# Mutating a minibinder against a Venturiales cutinase

The binder covered a patch of this fungal cutinase made of short helical stretches and loops, where alanines, prolines and larger hydrophobic side chains lie beside a cluster of charged residues. Two helices of the 64-residue minibinder rested on it. The structures and binding effects described here came from computation, not experiment.

Target sequence: MTKFSTIFCSLLTLSSARVIITKRTASIATDVTDGVCKPITLIFARGTTEPGNMGLIVGPPLAAAMQTTFGADKVAIQGVDYLADIPGAASGALAPQDAAGAKTMIALIKTLTTACPTTKIVLSGYSQGAEQVRGALGGMTFGSSEIGMVRAVVTFGDPLRRDEFLNIEKERTRVNCVGGDLVCDELFVVSAAHLSYGANGDVEGSVGFVGGVLGM

Starting binder: MEKINLTEEELEQVLEIFKEQVDYIRENGRSLDDPKFVRLFKRMAEAMGANSDYYDKFIELLLD

Each trial made one binder mutation in the incumbent, the best design so far, and was judged against it.

## Trial 1: Y24T

With Y24T, computed binding went down sharply. Tyr24, in the binder's first helix, had packed against the target's Ser91, Leu94 and Ala95, whereas the threonine variant could not be placed reliably. Threonine is probably too short to cover that surface.

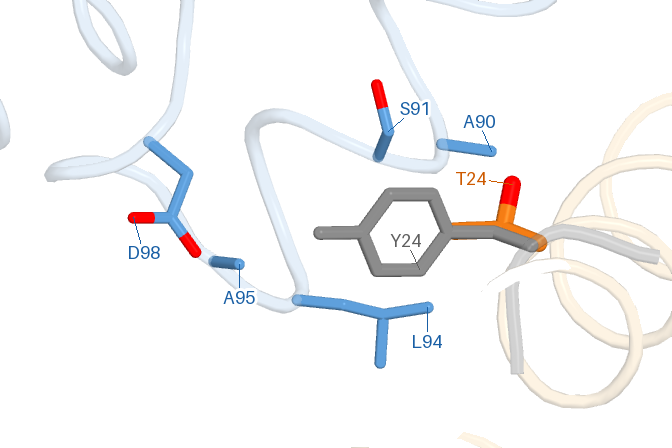
Y24T near target Ser91, Leu94 and Ala95, with the old side chain in gray, the new one in orange and target residues in blue. Only one of the repeated predictions is pictured each time, with dashes for its possible hydrogen bonds; some don't hold up in repeat predictions, and the text doesn't count them.

## Trial 2: I17W

I17W was predicted to bind worse. Ile17, in the first helix, lay against the target's Ala90 and Phe188. Tryptophan kept these neighbors and reached Ala89 too, but its bulky, rigid rings may have fitted less well than the compact isoleucine.

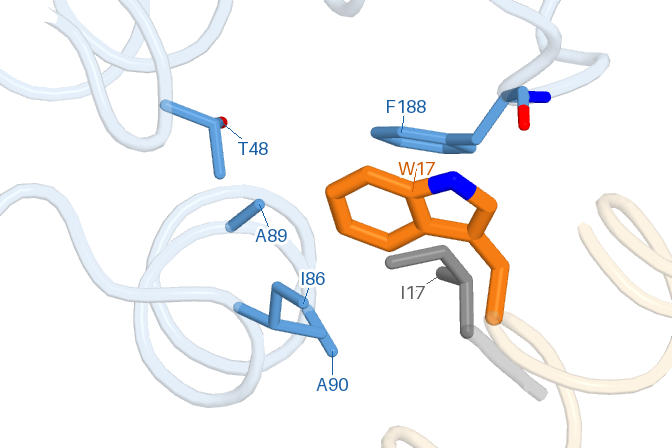
I17W with target Ala89, Ala90 and Phe188.

## Trial 3: R43Q

The modelled interface deteriorated with R43Q. From the second helix, Arg43 had hydrogen-bonded to the backbone of target Asp185 and packed along Asp185, Glu186 and Leu187. Glutamine kept that bond and added one to target Arg162, but lost Glu186. Removing a positive charge beside acidic residues was a likely cost.

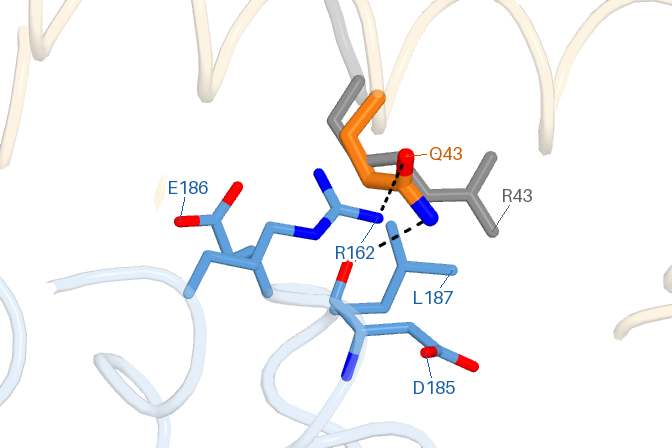
R43Q among target Arg162, Asp185, Glu186 and Leu187.

## Trial 4: Q13F

Q13F was a far poorer predicted binder. Gln13, in the first helix, had formed a hydrogen bond with the backbone of target Val190. A phenylalanine side chain cannot make that bond, and the variant's position on the target became uncertain.

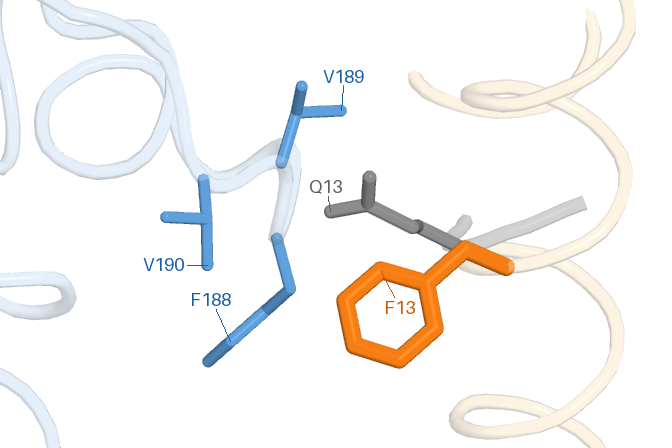
Q13F, laid onto the earlier design's pose, beside target Phe188, Val189 and Val190.

## Trial 5: Y24N

Y24N was predicted to bind much worse. Tyrosine's packing on target Ser91, Leu94 and Ala95 again gave way to a model with no dependable binding position. Two small polar replacements had now behaved alike, suggesting that the large ring mattered.

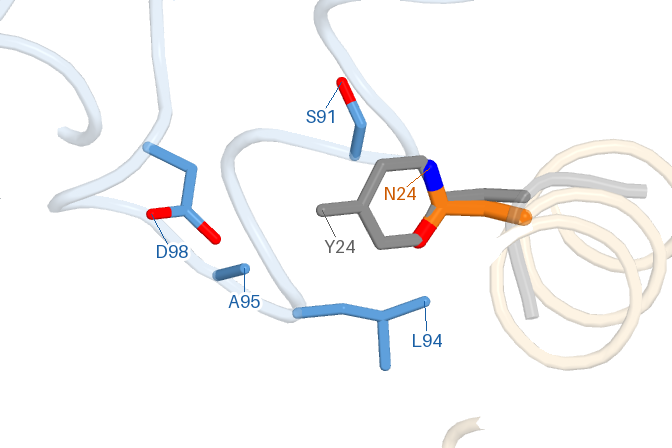
Y24N with target Ser91, Leu94, Ala95 and Asp98.

## Trial 6: Q21R

Computed binding fell steeply with Q21R. Arginine met the same target residues as the first helix's Gln21, Ala90 and Leu94, while binder Arg43 lost its packing on target Glu186. These small differences hardly explain the drop, though a charge may be costly against such nonpolar neighbors.

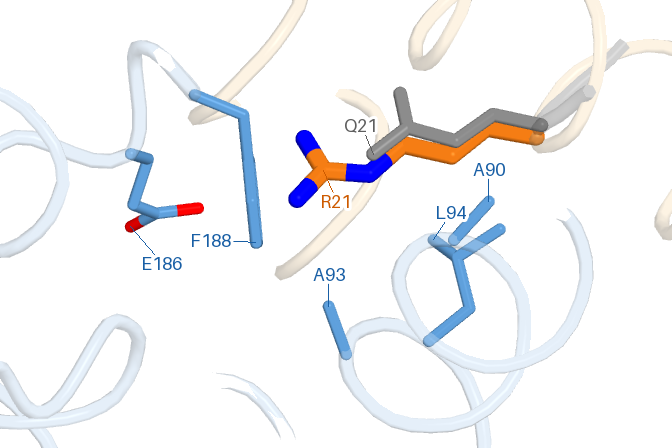
Q21R near target Ala90, Ala93 and Leu94.

## Trial 7: E20M

E20M left predicted binding about the same. Glu20, in the first helix, had rested on target Pro87, and methionine spread onto Ile86 and Ala90 as well. Binder Gln21 gained a hydrogen bond to the Ala90 backbone, and binder Leu40 reached target Ala93. The extra contacts brought no clear benefit, and the starting design stayed the incumbent.

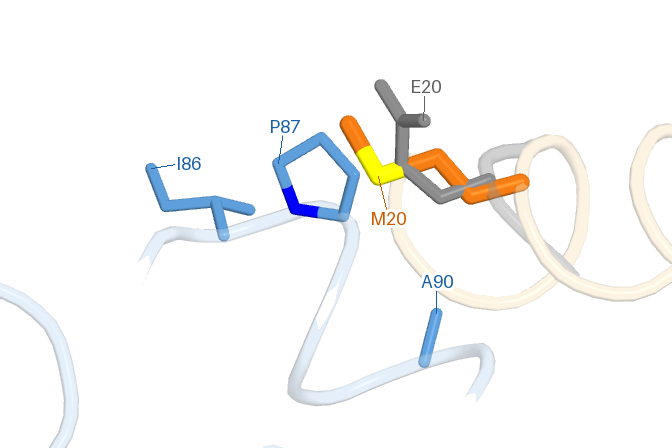
E20M with target Ile86, Pro87 and Ala90.

## Trial 8: L6R

L6R made a poorer predicted binder. Leu6, in a loop before the first helix, had only grazed target Leu182. Arginine packed against it, and binder Tyr24 gained a hydrogen bond to target Asp98. These gains leave the decline unexplained.

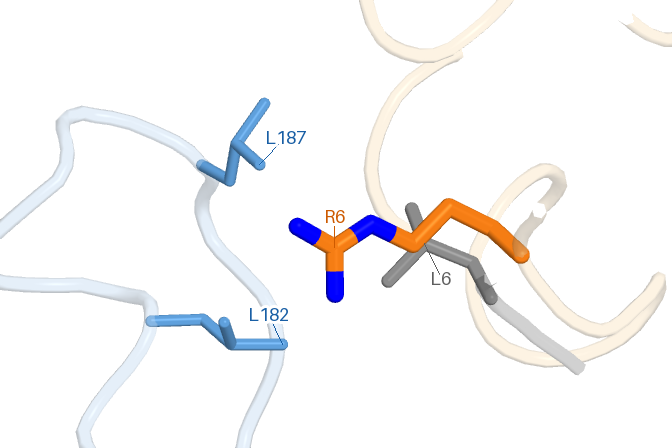
L6R near target Leu182 and Leu187.

## Trial 9: Q13H

The modelled interface deteriorated badly with Q13H. Histidine lost glutamine's hydrogen bond to the target's Val190 backbone and merely brushed Phe188. A new bond from binder Arg30 to the backbone of target Leu94 did not compensate. Although histidine is polar, its ring apparently could not reproduce glutamine's reach and geometry.

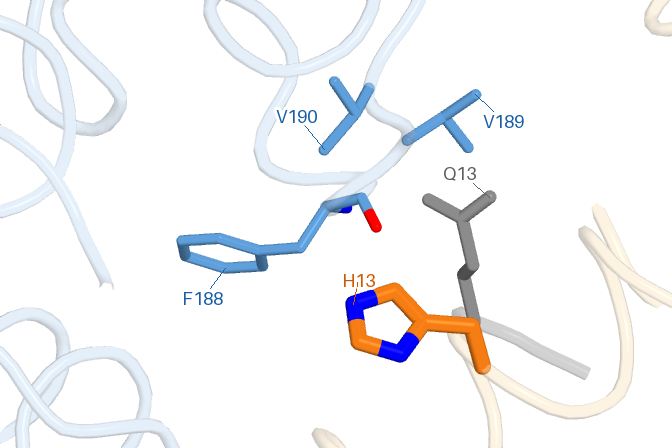
Q13H beside target Phe188, Val189 and Val190.

## Trial 10: E20H

With E20H, computed binding went up. Histidine packed on target Pro87, as glutamate had. Elsewhere, binder Tyr24 gained a hydrogen bond to target Asp98, and binder Leu40 met target Ala93. Both contacts had appeared in variants that did not improve, so neither clearly explains the gain. A largely neutral ring may simply suit proline better than a carboxylate does. This variant became the incumbent.

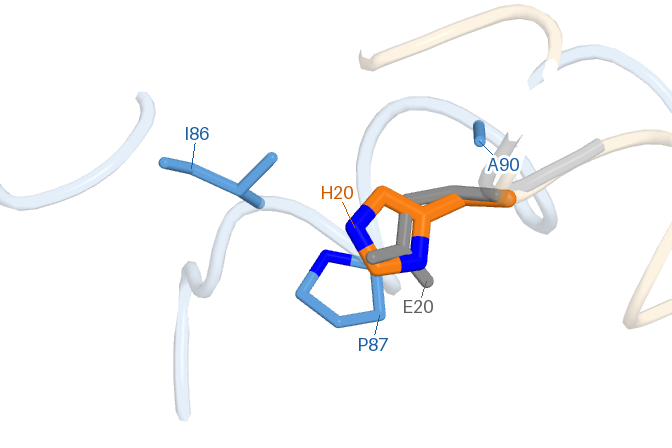
E20H with target Ile86, Pro87 and Ala90.

## Trial 11: L40Q

L40Q was predicted to bind better. Leu40, in the second helix, had packed on the target's Ala93, Leu94 and Glu186. Glutamine gave up Leu94 but kept the others and hydrogen-bonded to the Ala93 backbone. An amide plausibly suits a site bordered by an accessible backbone and an acidic side chain.

Nearby packing shifted too: binder Arg39 gained target Glu186, binder Arg43 exchanged Glu186 for Asp185, and binder Tyr24 lost target Leu94. The new incumbent carried both E20H and L40Q.

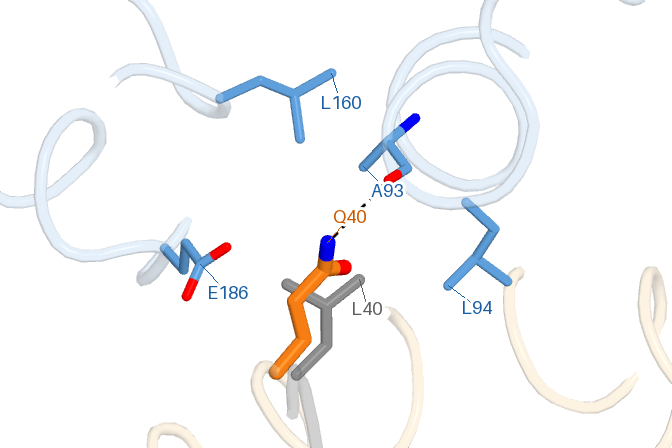
L40Q among target Ala93, Leu94, Leu160 and Glu186.

## Trial 12: K36R

Computed binding held roughly steady with K36R. Lys36, in the second helix, packed on target Leu94 and Pro96 and formed a salt bridge with Asp163. Arginine preserved all this and added a hydrogen bond to the Leu94 backbone. Either long, positive side chain seemed adequate, and lysine was retained.

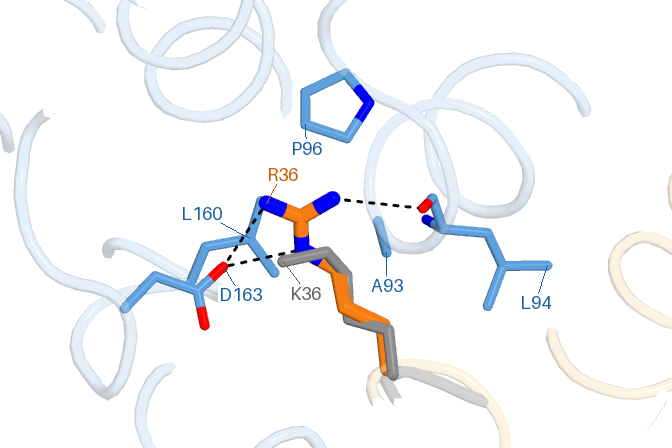
K36R with target Leu94, Pro96 and Asp163.

## Trial 13: R43E

R43E lowered computed binding. In the incumbent, Arg43 sat near the like-charged target Arg162, but made a salt bridge and a backbone hydrogen bond with Asp185 while packing on it and Leu187. Glutamate traded these for a salt bridge with Arg162, and binder Gln40 gained a hydrogen bond to target Glu186. Together with R43Q, this suggested that complementing the acidic loop mattered more than accommodating Arg162.

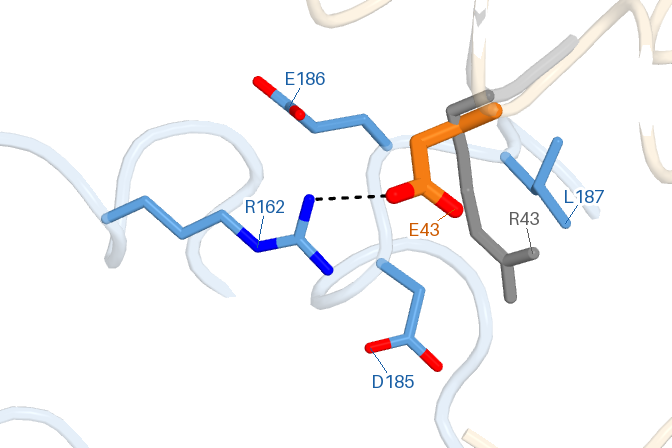
R43E among target Arg162, Asp185, Glu186 and Leu187.

## Trial 14: M44H

M44H was a poorer predicted binder. Met44, in the second helix, had packed on target Phe188, whereas histidine only skimmed Glu186, Leu187 and Phe188. Binder Gln40 gained a hydrogen bond to Glu186, and binder Arg39 lost its packing on target Arg162. Flexible, nonpolar methionine probably settled against the aromatic ring more easily.

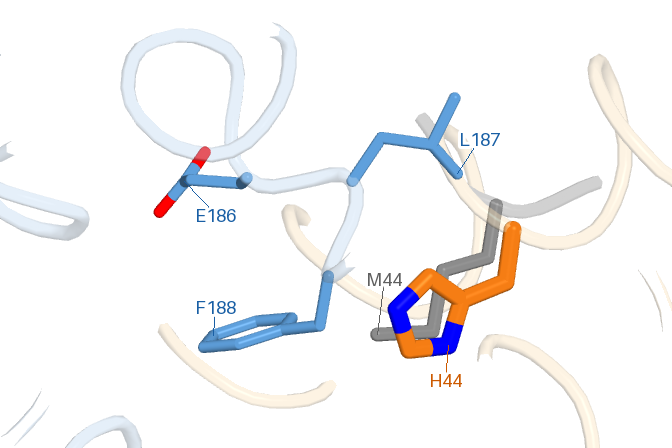
M44H near target Glu186, Leu187 and Phe188.

## Trial 15: K42E

The modelled interface deteriorated with K42E. Neither lysine nor glutamate at this second-helix position made a lasting contact with the target, so contacts offer no explanation. Reversing the charge might have weakened longer-range attraction to the acidic patch or disturbed the binder itself.

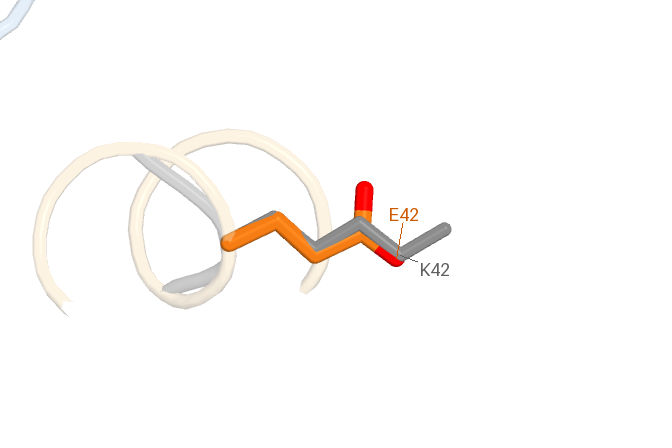
K42E, with no target residue close enough to be drawn.

## Trial 16: H20N

H20N made little difference to predicted binding. Asparagine rested on target Pro87 just as histidine had, suggesting that a ring was not essential here. The incumbent kept His20.

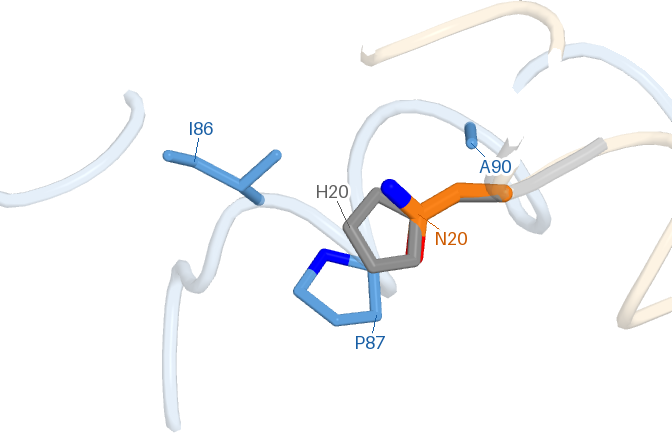
H20N with target Ile86, Pro87 and Ala90.

## Trial 17: H20L

H20L was predicted to bind about as well as the incumbent. Leucine extended the contact from target Pro87 to Ile86 and Ala90. Binder Gln21 gained a hydrogen bond to the Ala90 backbone, while binder Glu16 lost its hold on Ile86. As with methionine, wider hydrophobic coverage gave no clear advantage, and histidine stayed.

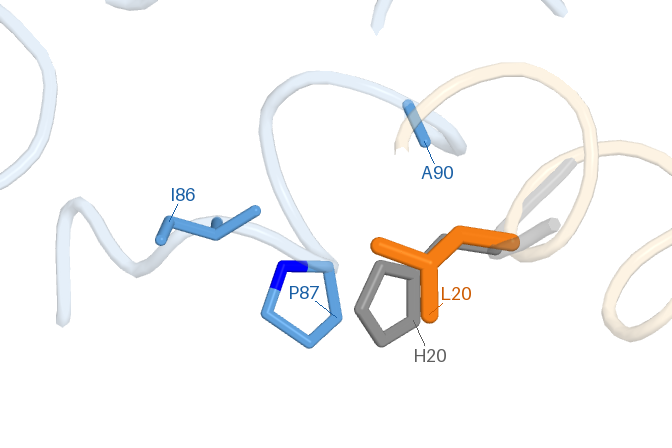
H20L with target Ile86, Pro87 and Ala90.

## The resulting design

The best design carried E20H and L40Q. It was predicted to bind far better than the starting design, and its interface was modelled with confidence.

Final binder: MEKINLTEEELEQVLEIFKHQVDYIRENGRSLDDPKFVRQFKRMAEAMGANSDYYDKFIELLLD

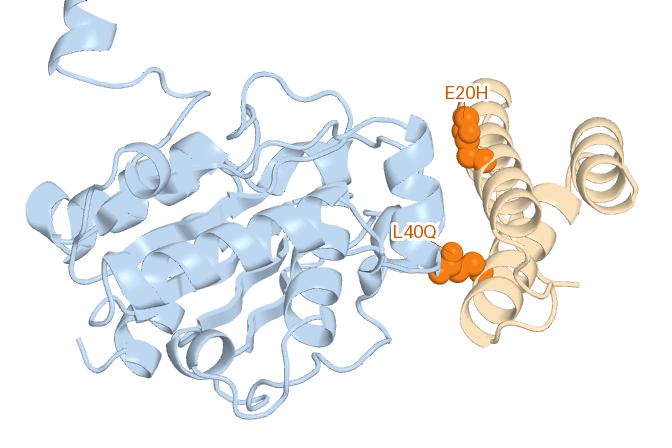
The final complex, with the target in pale blue, the binder in pale orange and the side chains changed by E20H and L40Q as orange spheres.

## What this target wants from a binder

On the binder's first helix, the predictions favor glutamine at 13 to reach the target's Val190 backbone, compact isoleucine at 17 against Ala90 and Phe188, glutamine at 21 beside Ala90 and Leu94, and a large tyrosine at 24 over Ser91 and Ala95. Position 20, on target Pro87, was more tolerant: histidine, asparagine and leucine fared similarly, although methionine had only matched the original glutamate.

On the second helix, they favor lysine or arginine at 36 for the target's Asp163, glutamine at 40 for the Ala93 backbone, arginine at 43 for Asp185, and methionine at 44 against Phe188. Binder Arg39 also paired with target Asp163 and Glu186, but was never varied.

The models argue most strongly against small polar residues at binder position 24, phenylalanine or histidine at 13, and arginine at 21. They also disfavor tryptophan at 17, arginine at 6, histidine at 44, and removing or reversing the charge at 43 or reversing it at 42. Added contacts alone were a poor guide to predicted binding, which seemed to depend more on matching each side chain's size, polarity and charge to its site.